Researcher: A tryptophan stands out among the strand residues of this site, on an HMA domain-containing protein from Cardiobacteriaceae.

The target sequence is: MPQTLYHASGLTADNADKLKDAGMNVPGVKWVNINNGNIVVTHEDDFDVDAFAAALRGADGSVSLSR

The starting binder, a 94-residue minibinder, is: SKIEYYKRELKEELLNAGSEVKEVGIIIMNIINSVDKLMNGESSESPLILGEQLKEQLEIVRDSIKKNPSFPKIFLDIVEYLLKEVEKIIEEIQ

A model of the two together, with the target as the first chain:
């Protein structure tokens, strides 16, 4: 089961739980860990890296993800 | 603490690491910080749920590290330590 690393801006203590919940709903995602501006996604092989980023932006428009 | 010791050692290892080693090291650092939250009771999630999630993630990283012998030995040392601590926490809850 692969893992993907994102760097994120706009993460705060106030939005971390919301963003984790949004990420957990993305198809293929198993676990989401958010620490210190880094997001580690544990996921299936059919995971869509762009769909995950879009889902987090949809949950909070101030958040930006890069790989 | 052992957590703080490993954070420092990992940071030093990453100063001159190539991109593949650095990426895995950042993934390990992220997991260290999540285990630290579990150990200190600082997570909004159930300790059992978080502990089980972290155990699986650590097993995945361990297997990945073992497939590439060029990764620093300290990566495996850290992951094995974290697995032991997470398993202990899960056992204490149950």
């Amino acid at each position: 089961m692969p893992q993907t690393l994102y760097h994120a801006s706009g993460l705060t203590a106030d939005n971390a739980d919301k963003l984790k919940d949004a990420g957990m709903n993305v198809p293929g995602v198993k676990w989401v860990n958010i620490n210190n501006g880094n997001i580690v996604v544990t996921h299936e092989d059919d995971f869509d890296v762009d769909a995950f980023a879009a889902a987090l932006r949809g949950a909070d428009g101030s958040v930006s993800l890069s790989r | 603490s052992k957590i703080e010791y490993y954070k420092r050692e990992l940071k030093e290892e990453l100063l001159n690491a190539g991109s593949e080693v650095k990426e895995v090291g950042i993934i390990i650092m992220n997991i260290i910080n999540s285990v630290d939250k579990l150990m200190n009771g600082e997570s909004s999630e159930s300790p059992l749920i978080l502990g089980e999630q972290l155990k699986e993630q650590l097993e995945i990283v361990r297997d990945s590290i073992k497939k590439n012998p060029s990764f620093p030995k300290i990566f495996l040392d850290i992951v094995e330590y974290l697995l032991k601590e997470v398993e202990k926490i899960i056992e204490e809850i149950q």

How do the two meet?

Modeller: The binder's second and third helices lie against the target's strands, around L5, W31, N33, N35 and V40. All structures and outcomes here are model predictions, and experiments might show otherwise.

Researcher: Each design makes substitutions in the parent sequence, the best binder so far. Take K37D with Q57R. K37 hydrogen-bonds to target N35, while Q57 rests against target W31 and hydrogen-bonds to target N33. How does this design fare?

Modeller: It is predicted to fare worse. R57 keeps both partners, but D37 makes no lasting contact, and binder N30 also loses target N35. The shorter aspartate may not reach that amide, though the two effects cannot be separated.

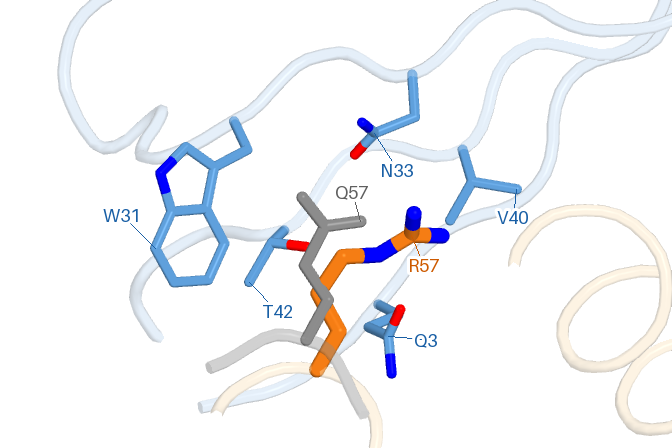
Q57R near target W31 and N33, with the old side chain gray, the new one orange and target residues blue. Each close-up shows one of several predicted models, with close polar atoms joined by dashes; the description keeps to bonds found in a majority of the models.

Researcher: Suppose we introduce S44W and I60M. Loop residue S44 grazes target D17, and I60 contacts target M1 and Q3. What happens to binding?

Modeller: Predicted binding decreases. W44 lies against target D17 and M60 against target M1 and T42, while binder Q57 leaves target W31. That loss may outweigh the added contacts.

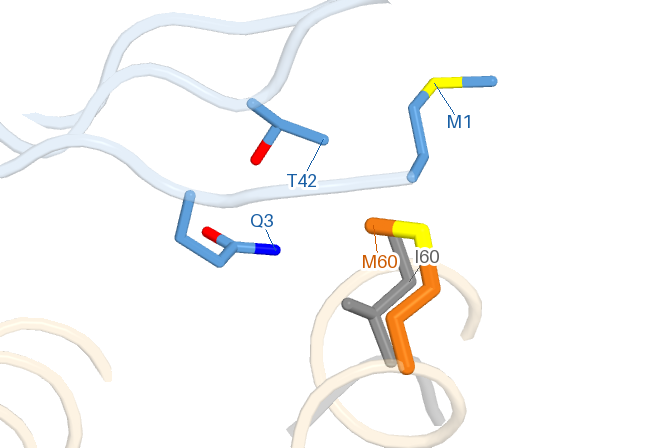
I60M with target M1, Q3 and T42.

Researcher: I27, in the second helix, sits against target V40. Is I27V a help, a hindrance or neither?

Modeller: A large hindrance, as modelled. Valine still meets target V40, but binder Q57 trades target W31 for T42. Losing one methyl group may loosen a close hydrophobic fit enough to shift the neighbouring helix.

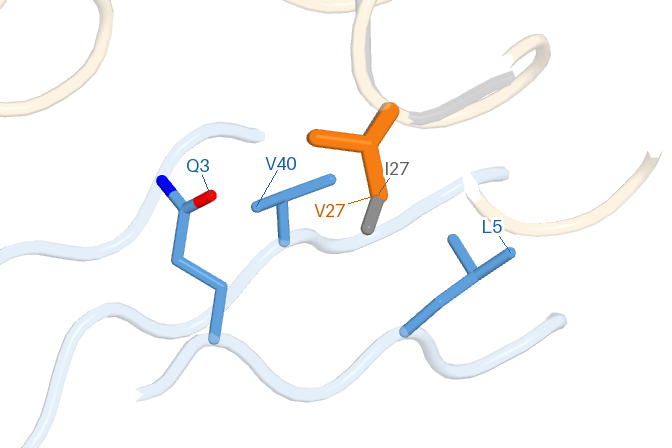
I27V with target Q3, L5 and V40.

Researcher: L54, in the third helix, only brushes target N33. What does L54D do to complex formation?

Modeller: It is predicted to be strongly disfavoured. D54 has no stable target contact, and binder N30 loses target N35. Leucine probably supports the binder's own helical packing, where a charge would be costly.

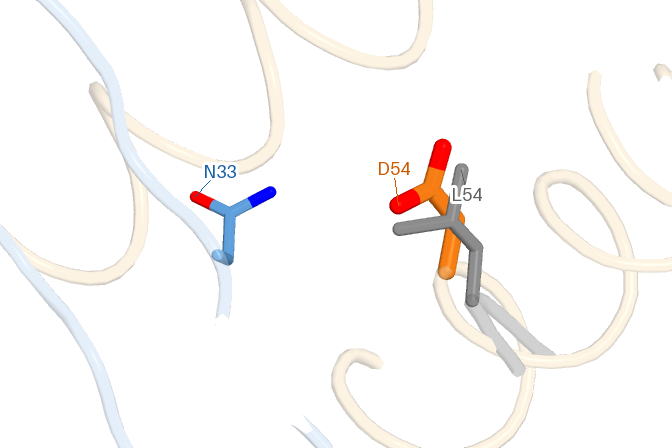
L54D beside target N33.

Researcher: E56 lies against target K30 and forms a salt bridge with it. What does E56Y do to affinity?

Modeller: It reduces predicted affinity. Tyrosine finds no lasting partner, and a neutral ring presumably cannot replace the charge pairing. The starting binder remains the parent sequence.

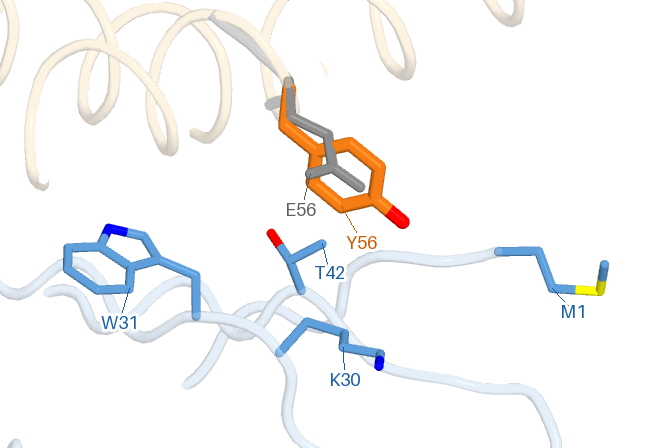
E56Y with target K30 and W31.

Researcher: Consider I31F with N33L. Binder I31 grazes target Q3 and N33, and the binder's own N33 rests against target N35. How does this pair compare?

Modeller: It is predicted to fare better, and becomes the parent sequence. F31 reaches target V40, L33 stays against target N35, and binder I27 gains target L5. Fuller hydrophobic packing is a plausible reason, but neither substitution can take the credit alone.

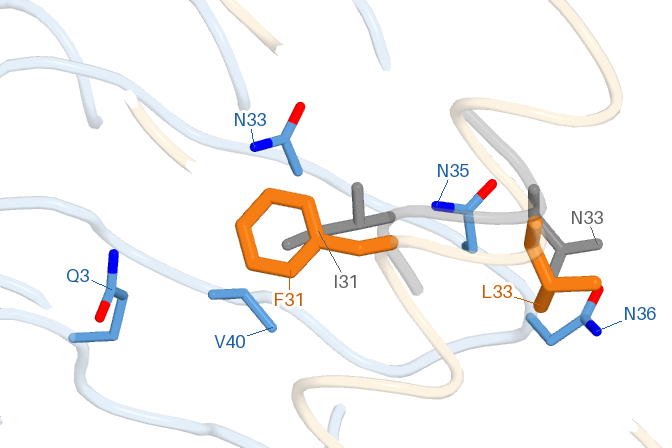
N33L and I31F with target Q3, N33, N35 and V40.

Researcher: What happens to binding with S34H and Q57W? S34 hydrogen-bonds to target N35, and Q57 still meets target W31 and N33.

Modeller: Predicted binding decreases sharply, with no reliable bound arrangement. Both rings may crowd places that suit smaller polar side chains, but there are no dependable contacts to check.

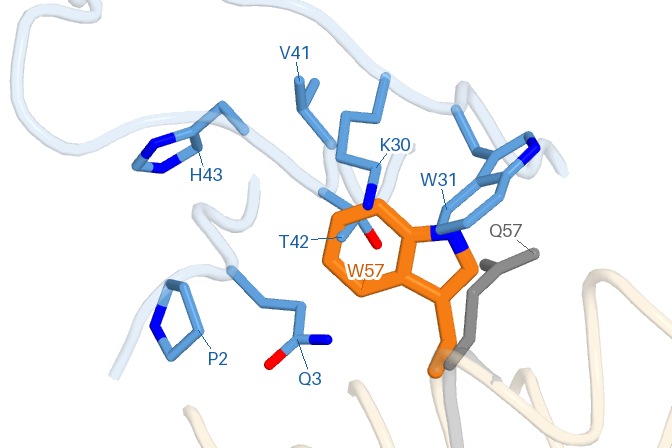
Q57W laid onto the earlier design's pose, near target K30, W31 and T42.

Researcher: What is your verdict on E45D with Q57R? Loop residue E45 only skims target K20, and Q57 has its two partners, target W31 and N33.

Modeller: A large predicted hindrance, and the binder's placement becomes uncertain. Arginine at 57 now appears in two poorer designs, which casts suspicion on it, though each has a second substitution.

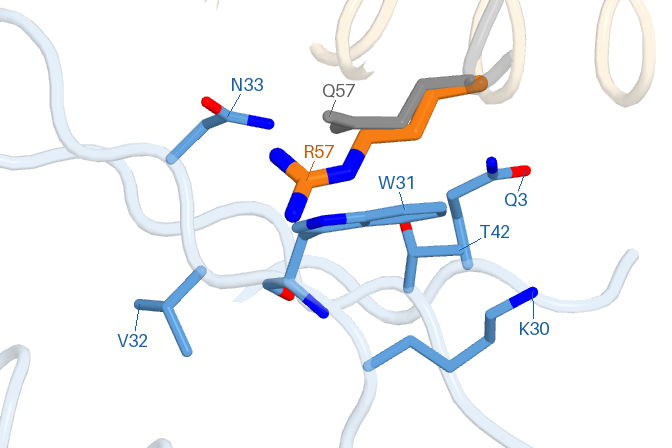
Q57R laid onto the earlier design's pose, near target W31, N33 and T42.

Researcher: How does Q57F alone affect complex formation? It replaces the glutamine that touches target W31 and hydrogen-bonds to target N33.

Modeller: Complex formation is predicted to be strongly disfavoured, and no convincing complex emerges. A neighbouring tryptophan does not guarantee aromatic stacking. This position seems to need glutamine's shape and neutral amide.

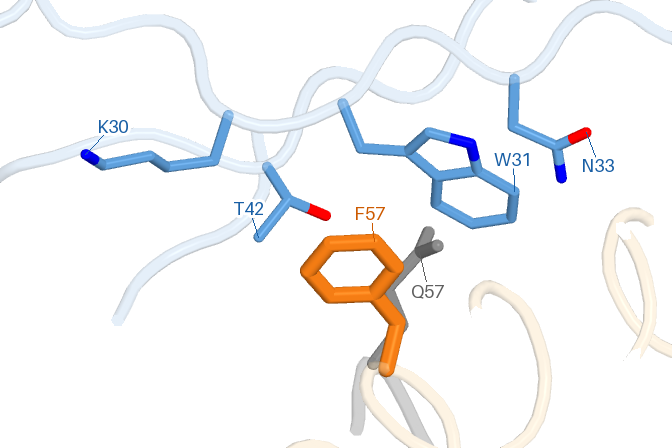
Q57F with target K30, W31, N33 and T42.

Researcher: I27 now contacts target L5 and V40, and Q53 leans on target W31. What do I27W and Q53F do to affinity?

Modeller: They greatly reduce predicted affinity and leave the docking unresolved. Together with the valine result, this suggests a narrow size range at 27, although Q53F could be responsible here.

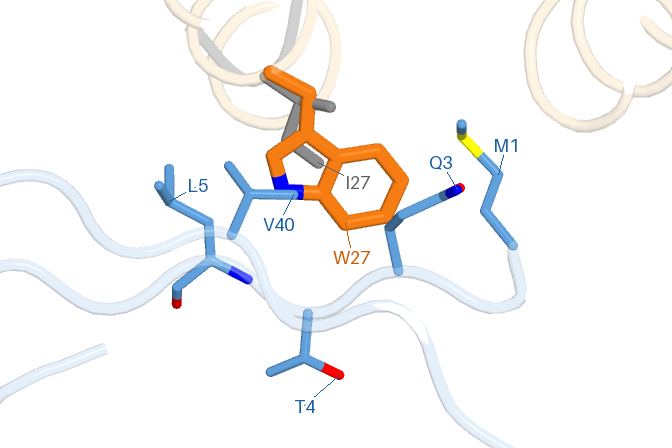
I27W laid onto the earlier design's pose, near target Q3, L5 and V40.

Researcher: S64, in the third helix, has no lasting contact with the target. How does S64Y fare?

Modeller: Far worse in the prediction, with no trustworthy placement. The contacts do not explain this, though tyrosine might crowd the target's N-terminus.

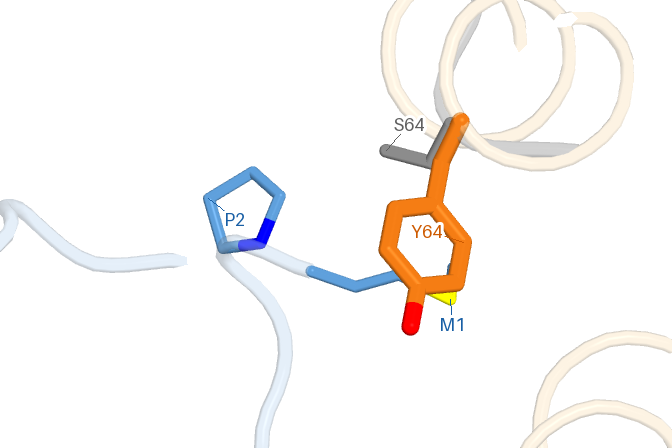
S64Y laid onto the earlier design's pose, near target M1 and P2.

Researcher: Binder N30 hydrogen-bonds to target N35 and the backbone of target N38, and contacts target V40. L54 brushes target N33. What happens to binding with N30I and L54I?

Modeller: Predicted binding falls steeply. I30 touches target N38 and V40 without hydrogen bonds, and I54 has no stable contact. Binder S34 and K37 lose target N35, and F31 loses target V40. Removing the amide probably unravels the polar network, though L54I may contribute.

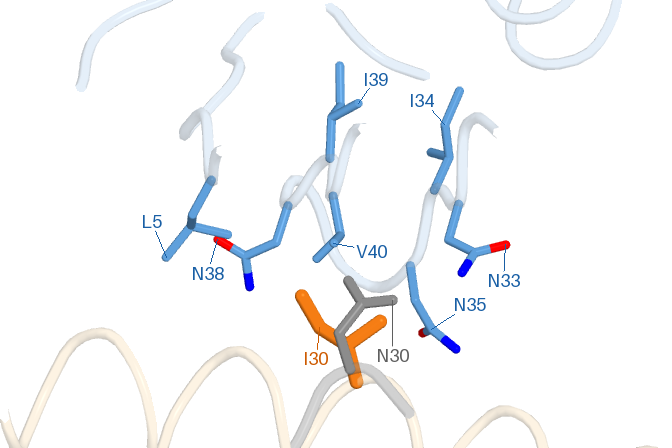
N30I with target N35, N38 and V40.

Researcher: I60 now only grazes target Q3 and T42, and V61 skims target Q3. Do I60F and V61A help or hinder?

Modeller: They are a predicted hindrance. F60 reaches target M1 and P2, A61 has no lasting contact, and binder F31 leaves target V40. The ring may be awkward beside the target's N-terminus, but this pair alone cannot show that.

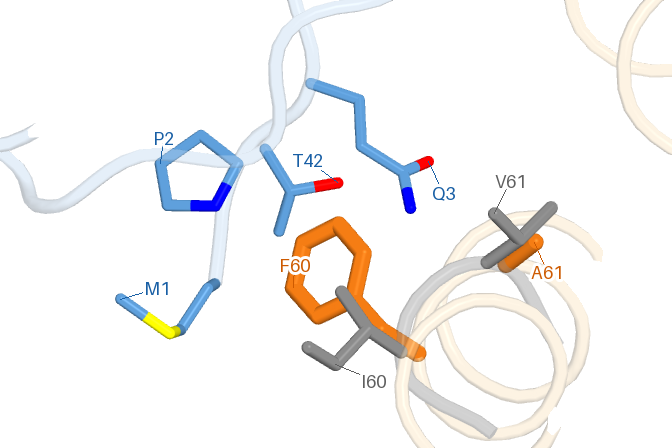
I60F and V61A with target M1, P2, Q3 and T42.

Researcher: N30D changes the binder amide that bonds to target N35 and N38 into a carboxylate. What is the effect on complex formation?

Modeller: It is predicted to be strongly disfavoured, with no dependable bound structure. Aspartate has almost the same shape, so the likely problems are its charge and its side chain's inability to donate a hydrogen bond.

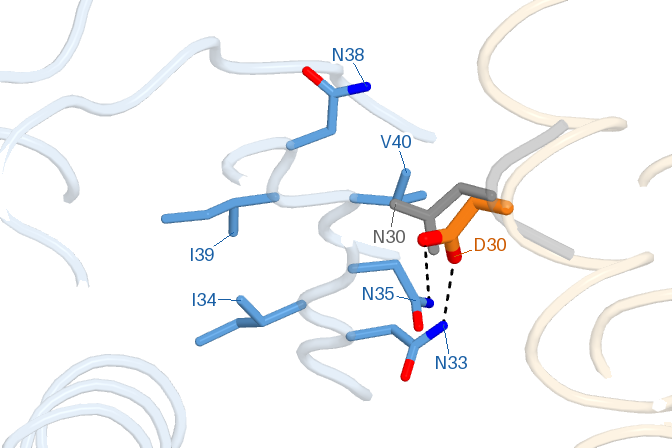
N30D with target N35, N38 and V40.

Researcher: What do N30E and K37P do to affinity? Both original residues hydrogen-bond to target N35, and N30 also meets target N38 and V40.

Modeller: They reduce predicted affinity greatly. E30 still hydrogen-bonds to target N35 and N38, but P37 has no stable contact and binder Q57 loses its bond to target N33. Burying a charge may be costly despite those hydrogen bonds, and proline may distort the helix.

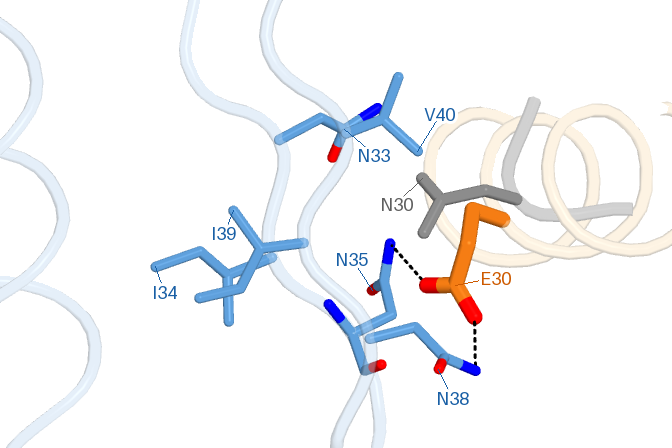
N30E with target N35, N38 and V40.

Researcher: Q57L puts an aliphatic side chain where glutamine meets target W31 and N33. How does it fare?

Modeller: It is predicted to fare far worse, and the binder finds no reliable position. Leucine is close to glutamine in size, so bulk alone seems unlikely to explain the losses at 57. The neutral amide probably matters.

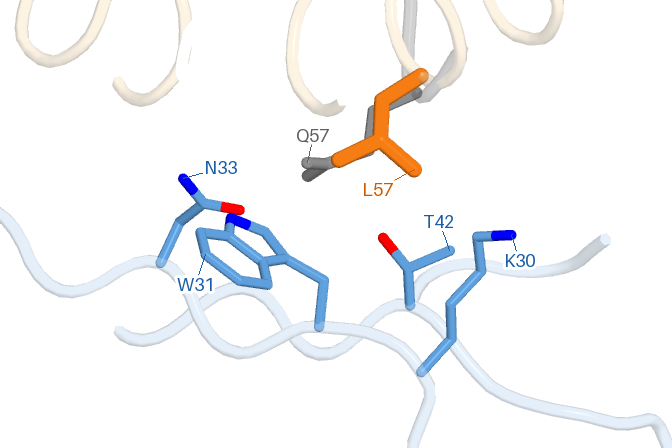
Q57L with target K30, W31, N33 and T42.

Researcher: E23 rests against target L5, and L33 against target N35. What happens to binding with E23I and L33G?

Modeller: Predicted binding decreases. Both positions now only graze those partners. Lost packing and glycine's tendency to weaken helices could each contribute.

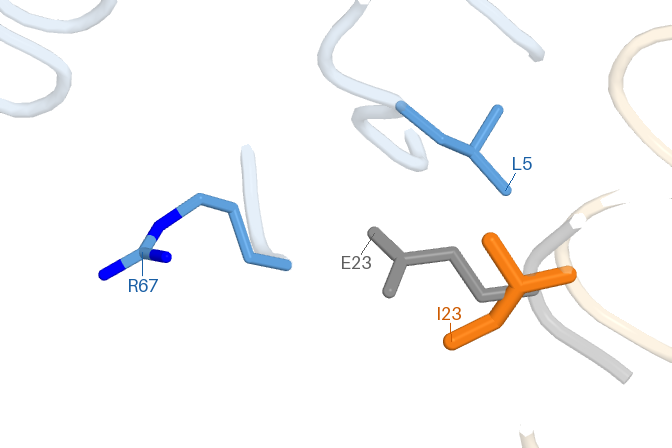
E23I with target L5 and R67.

Researcher: What is your verdict on V61A alone, where valine skims target Q3?

Modeller: A predicted help, and it is carried forward. A61 lightly touches target M1 and Q3. Binder E23 gains a salt bridge to target R67, I27 reaches target Q3, and Q57 gains a backbone hydrogen bond with that same residue, although F31 leaves target V40. A smaller side chain may let the helices settle more closely on the target. This also points to I60F as the liability in the earlier pair.

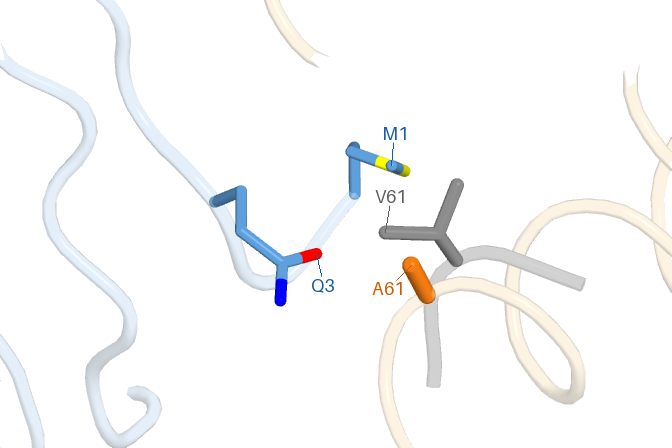
V61A with target M1 and Q3.

Researcher: Which design is best overall?

Modeller: The one carrying I31F, N33L and V61A. It is predicted to bind far better than the starting binder, with a confidently modelled interface.

Its sequence is: SKIEYYKRELKEELLNAGSEVKEVGIIIMNFILSVDKLMNGESSESPLILGEQLKEQLEIARDSIKKNPSFPKIFLDIVEYLLKEVEKIIEEIQ

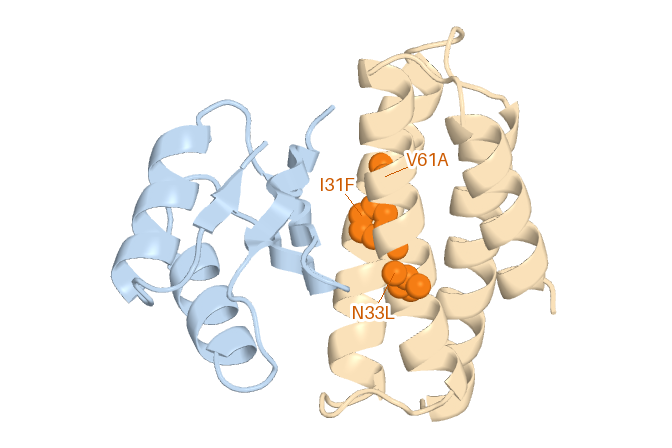
The whole final complex, with the target pale blue, the binder pale orange and side chains that differ from the start as orange spheres.

Researcher: What does this target want from a binder?

Modeller: The predictions favour a polar network beside closely fitted hydrophobic packing. On the binder's second helix, N30 supplies a neutral amide to target N35 and N38, while S34 and K37 add hydrogen bonds to target N35. I26 and I27 cover target L5, and I27 also meets target V40 and Q3. F31 and L33 are favoured as a pair, ending up against target Q3 and N35 respectively.

On the third helix, the predictions favour glutamine at 57, which lies with Q53 against target W31, along with leucine at 54 and a small alanine at 61. Binder E56 and E23 provide acidic partners for target K30 and R67.

They disfavour acidic or hydrophobic replacements at binder position 30, hydrophobic ones at 57, a charge at 54, trimming I27 and losing the acid at 56. Large rings at 60 and 64, near the target's N-terminus, also look best avoided.